How does a small helical protein hold on to a surface that mixes oily side chains with charged and polar ones? Covering nonpolar groups can pay well, but any polar group buried along the way needs a partner to replace the water it loses. That is the problem at this site on SecB, a protein-export chaperone from Pseudomonadota.

Target sequence: MAESTNADASGANGQAAGENANPQQFTIQKIYLKDSSVETPGAPEVFTQSWKPEAKVELNTRRSTIGEGLYEVVLTVTVTATVEERTAYLCEVHQAGLFTVAGFEDNATDQLLGAYCPGVLFAYAREAVSDLTGKAGFPPMTLSPVNFDALYARQRQQEAAGAEATGGEETDTAG

Starting minibinder, 76 residues: DNFYRRELEEFRQLLERFHEEFQELLEEHPGGGPSPEELQEFFKKFSKKHMEFFEEMERREREEEEEEEERRRRNQ

Modelled complex:
């Protein structure tokens, strides 16, 4: 009976008769560039040289719980371009999104926040990096494709190894 | 500039399709939601299409650069 009416069809009682039978929810609430910077320590001399850069790209993700079922995920992309062992530019973007993730088991929530959400953000980060590097006077930098599931699996492995071996070396805070 | 704006526009369309697919998956399992296996299949599909999308964008970017270079040579 309950499911047959699917009262949402009329909109009278809202979701499935106010059924709070833990409906799973995933929504992209907002995508925003939380922070960005570009520095050009090689300018202006680098512009008089042949443009033959070596680019190093580092990716990092982080998440914050904002409220019940509400998370901020930030994909940080850092690009260092070097010409003949001198830094031409440093570019960093913090591409963020606000996501509703509710009703999922812990493992699914973790994978949504750790792999799927960064994948959503990647195109925006890629465009932001290209825009900033182009504005800095260089050929726009294009990020290579990233397999976020593989990256997520690797991060899970590293966390397990760190907890086993050193208990989180960064918390050592040698500083 | 124009290439990356077009790329982002196409990526938004990919996201809309995946959002719709995800919502359909959730609606098909109203009681307890999709199984862990069904969710993993969805994640794998997204990851695959995500990689294919950006590999195709790299290919297109290279082609546009080559066409522009050829155009410059002809106009010398």

The structures and binding effects described here may be plausible, but all are computed and none is measured. The binder meets the target with two helices. Each design makes one or more swaps in the template, the best binder so far, and is compared with it.

What happens with arginine in place of Glu58, on the binder's second helix?

Result: Predicted binding is essentially unchanged. Both side chains rest against the target's Pro145, which suggests that this contact is indifferent to charge. Binder Arg5 gains a salt bridge to target Glu127, but the template stays.

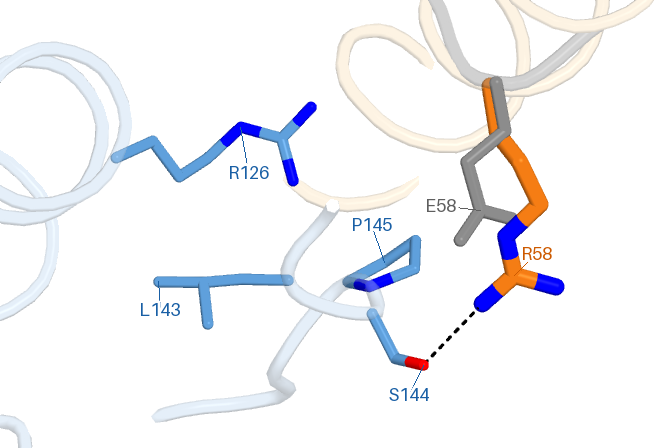
Arginine in place of Glu58 near target Arg126, Ser144 and Pro145, with the old side chain gray, the new one orange and target residues blue. The close-ups each come from a single predicted structure, whose polar contacts are dashed; the discussion ignores those that don't recur across predictions.

How does the binder fare with leucine in place of Phe22, valine in place of Gln23 and lysine in place of Ser47?

Result: This design is far less likely to bind, by the model, and is dropped. In the template, Phe22 nestles among the target's Phe26, Phe104 and Leu112, Gln23 hydrogen-bonds to the Phe26 backbone, and Ser47 engages target Asn147 and Asp149. The altered binder cannot be placed reliably, so its contacts are unknown and no single swap can be blamed.

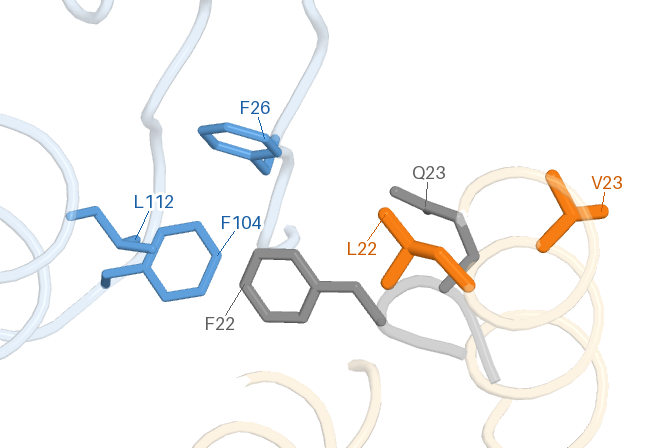
Leucine in place of Phe22 and valine in place of Gln23, with target Phe26, Phe104 and Leu112.

What about tyrosine in place of Gln23, on the first helix?

Result: The calculation has no real preference, and the template stands. Tyrosine, like glutamine, hydrogen-bonds to the backbone of target Phe26. Binder Phe42 loses touch with target Tyr116 at no evident net cost.

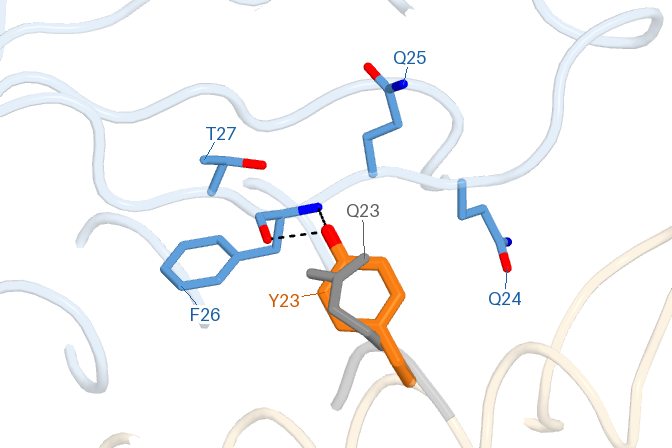
Tyrosine in place of Gln23, beside target Gln24 through Thr27.

What does histidine in place of Met51, on the second helix, do?

Result: It is predicted to diminish binding and is not kept. Methionine lies across the target's Pro145, Val146 and Asn147, whereas histidine only grazes Pro145. The shorter, more polar side chain seems to cover this loop poorly.

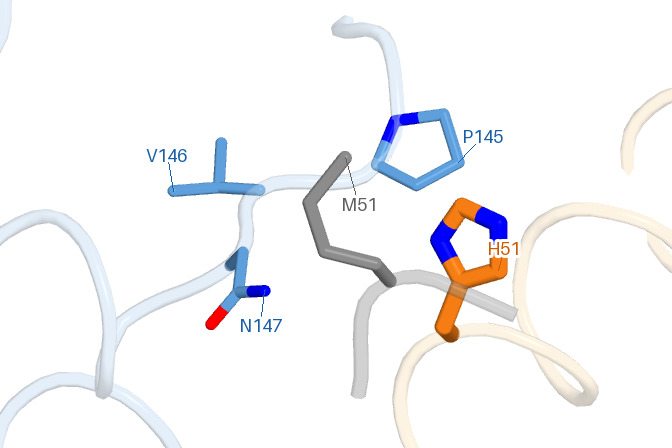
Histidine in place of Met51, with target Pro145, Val146 and Asn147.

And leucine in place of Met51?

Result: The two are about level by the score, so methionine stays. Leucine covers the same three target residues, as one might expect of another nonpolar side chain of similar size.

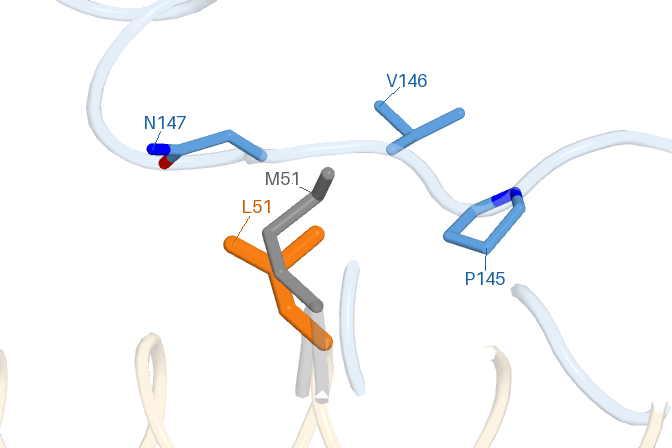
Leucine in place of Met51, with target Pro145, Val146 and Asn147.

What comes of tyrosine in place of Met51?

Result: This swap is predicted to boost binding, and the design becomes the template. Tyrosine meets the same target residues, Pro145 through Asn147, so the contacts alone do not explain the gain. Its ring, larger and less polar than histidine's, may cover the loop more fully. Binder Arg5 also pairs with target Glu127, though that bridge brought no net benefit alongside Arg58.

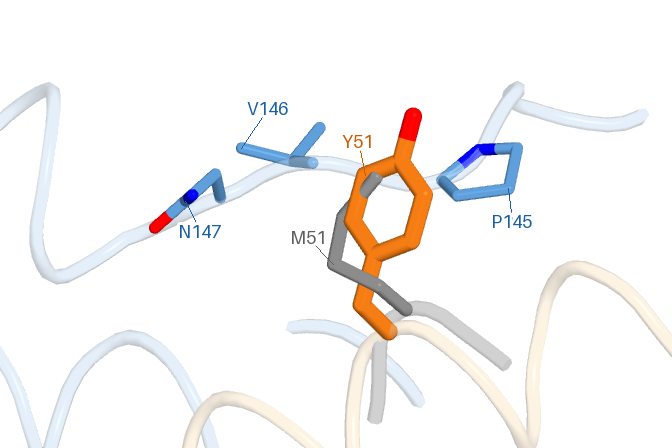
Tyrosine in place of Met51, with target Pro145, Val146 and Asn147.

What follows from lysine in place of Phe42, on the second helix?

Result: The calculation strongly disfavors it, and Phe42 stays. Phenylalanine leans on the target's Tyr116, while lysine finds no lasting partner. Other binder–target contacts go too: Tyr4 with Thr142, Arg5 with Glu127, and Phe22 with Leu112. Since the Tyr116 contact lapsed harmlessly in the Tyr23 design, the trouble may be a charge unsettling the nonpolar packing that aligns the helices.

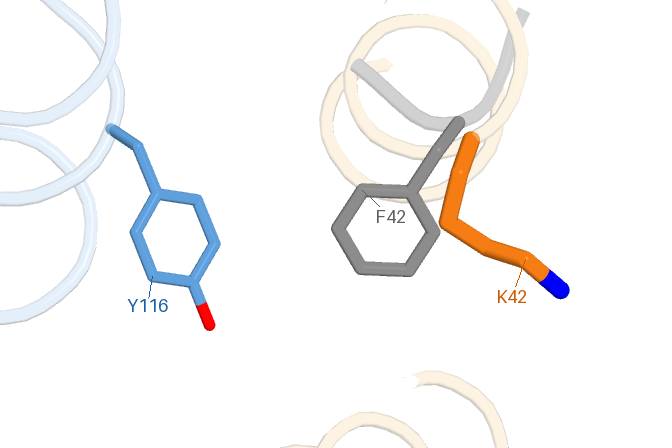
Lysine in place of Phe42, with target Tyr116.

How about arginine in place of Glu27, on the first helix?

Result: Binding is predicted to stay much the same, and so the template does too. Either residue merely brushes target Asn22, probably leaving its charge in water. Binder Phe43 picks up a contact with target Tyr116 to no clear effect.

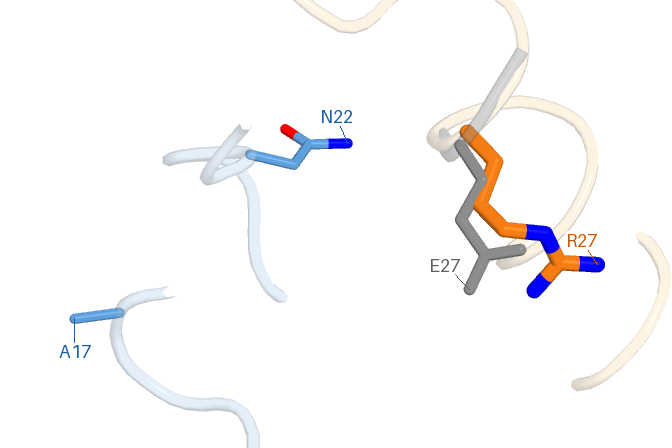
Arginine in place of Glu27, with target Ala17 and Asn22.

What is the effect of asparagine in place of His50, on the second helix?

Result: The design is inferior by the score and is set aside. Asparagine preserves the hydrogen bond to the target's Gly119 backbone but loses histidine's snug fit against Gly119, Phe122 and Phe148. The ring's bulk therefore seems to matter. Binder Leu39, Phe43 and Ser47 gain contacts, while Gln23 and Gln40 lose hydrogen bonds.

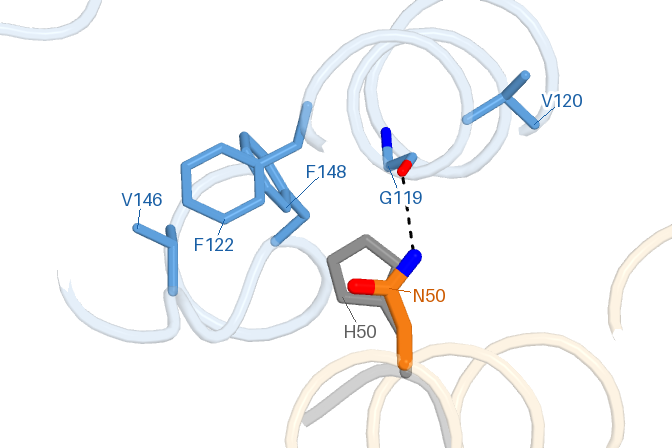
Asparagine in place of His50, with target Gly119, Phe122 and Phe148.

What happens with asparagine in place of Tyr4, histidine in place of Arg12 and arginine in place of Gln40?

Result: By the model, this binder is less likely to bind, so none of the swaps is kept. On the first helix, Asn4 touches target Glu127 where tyrosine reached Ser130 and Thr142, and His12 hydrogen-bonds to target Tyr124, which arginine only skimmed. On the second, Arg40 gives up glutamine's hydrogen bond to target Gln111. Binder Arg5, Gln23 and Phe42 also lose contacts. The losses appear to outweigh the gain, but their shares cannot be separated.

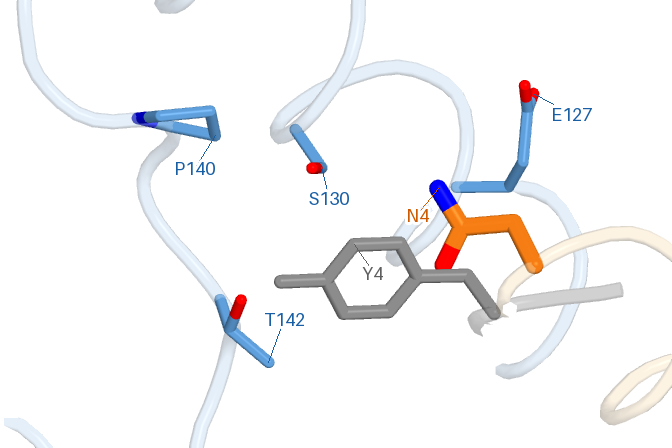
Asparagine in place of Tyr4, with target Glu127, Ser130 and Thr142.

What about leucine in place of Phe22, lysine in place of Phe43 and tyrosine in place of Glu55?

Result: Together they are predicted to diminish binding sharply, and the template is retained. Leu22 still reaches target Phe26 but no longer Phe104 or Leu112. Lys43 hydrogen-bonds to target Gln111 and forms a salt bridge with Asp149, yet abandons Leu112. Tyr55 hardly meets target Pro145, on which glutamate rested. Uncovering the oily patch around Leu112 is a plausible cause, though no swap is isolated.

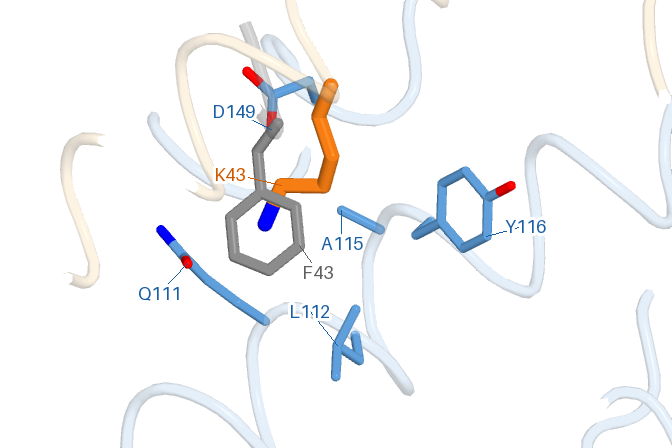
Lysine in place of Phe43, with target Gln111, Leu112 and Asp149.

What does methionine in place of Gln23 do?

Result: It is neither favored nor disfavored by the calculation, and glutamine stays. The hydrogen bond to the target's Phe26 backbone disappears, while binder Arg12 gains one to target Tyr124. Taken with the tyrosine result, this suggests that position 23 is tolerant.

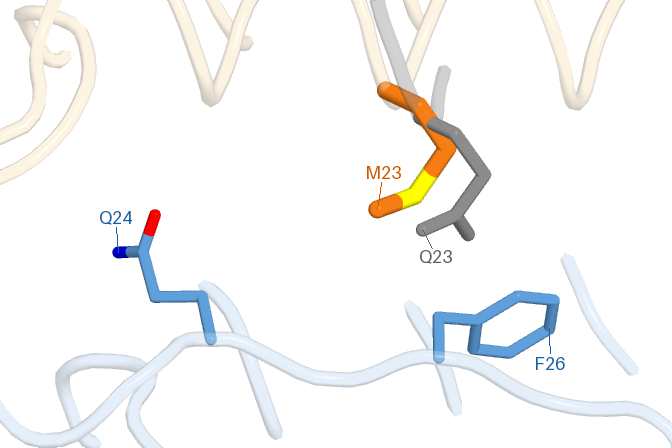
Methionine in place of Gln23, with target Gln24 and Phe26.

And leucine in place of Gly32, in the loop between the binder's helices?

Result: The score shows no meaningful difference, leaving the template as it is. Both residues make only glancing contact with target Gln24, so the added side chain apparently finds little to cover.

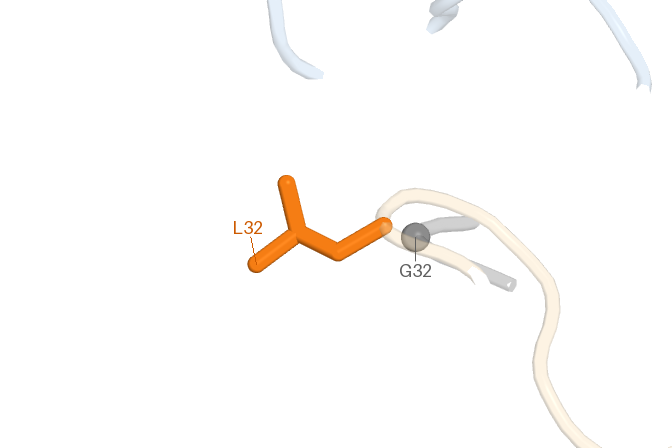
Leucine in place of Gly32, with no target residue near enough to be drawn.

How does the binder fare with glutamine in place of His19, isoleucine in place of Phe43 and asparagine in place of Glu58?

Result: This design is superior by the score and becomes the template. His19, on the first helix, scarcely reached target Phe26, whereas glutamine sits against Phe26 and Ile28 and hydrogen-bonds to Tyr116. Ile43 keeps the contacts with target Gln111 and Leu112 and adds Asp149. Asn58 trades target Ser144 and Pro145 for contact with Thr142 and hydrogen bonds to Arg126 and the Leu143 backbone. Smaller gains and losses occur elsewhere. Better-matched polar groups may help, but the credit belongs to the set.

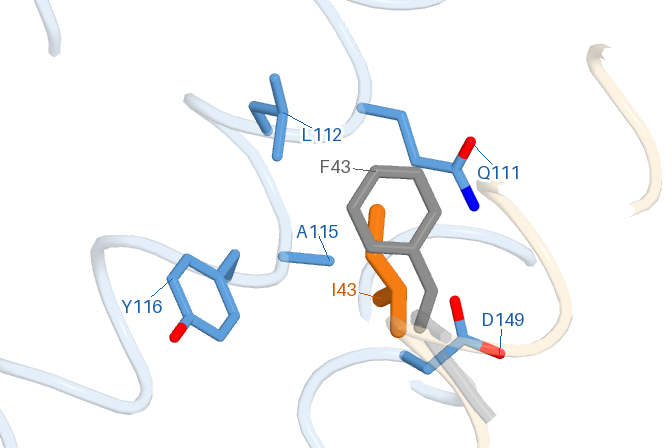
Isoleucine in place of Phe43, with target Gln111, Leu112 and Asp149.

What comes of methionine in place of Phe46, on the second helix?

Result: The swap is disfavored by the calculation and is not adopted. Phenylalanine spans the target's Tyr116 and Gly119, while methionine holds only Tyr116. The binder shifts, bringing its Phe18 onto the target but costing Gln19 its fit against target Phe26 and Ile28. A flat ring may be better suited to the surface that glycine leaves open.

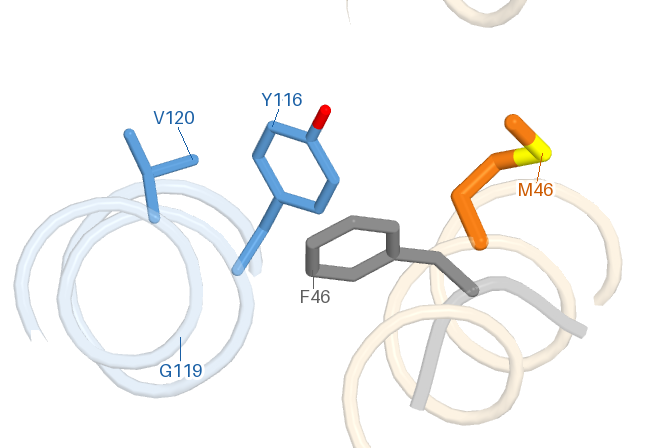
Methionine in place of Phe46, with target Tyr116, Gly119 and Val120.

The best design overall carries Gln19, Ile43, Tyr51 and Asn58. It is far superior to the starting binder by the score, and its interface is modelled with confidence.

Final sequence: DNFYRRELEEFRQLLERFQEEFQELLEEHPGGGPSPEELQEFIKKFSKKHYEFFEEMNRREREEEEEEEERRRRNQ

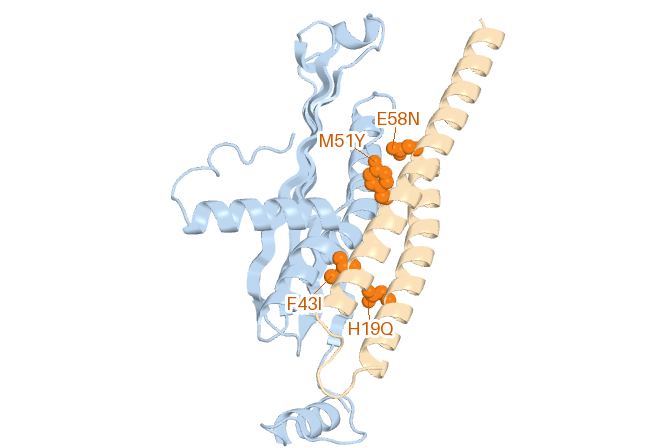
The whole final complex, with the target pale blue, the binder pale orange and side chains that differ from the start as orange spheres.

What does this target want from a binder? The predictions favor a largely nonpolar center, with phenylalanines at binder positions 42 and 46 by target Tyr116, and histidine at 50 supplying both a hydrogen bond and a ring near target Gly119 and Phe122. At 51, over the target's Pro145 loop, tyrosine is preferred to methionine or leucine, and histidine does worst.

Phe22 and a nonpolar residue at 43 appear to suit the target's Leu112 patch, while Gln19 and Asn58 supply polar partners, though this evidence comes only from combined swaps. Binder Leu8, Phe11, Leu15 and Phe54 also line the interface but are untested. Positions 23, 27 and 32 tolerate the single swaps tried. The predictions argue against lysine at 42, against giving up the rings at 46 and 50, and against counting on a new salt bridge to repay lost nonpolar contact.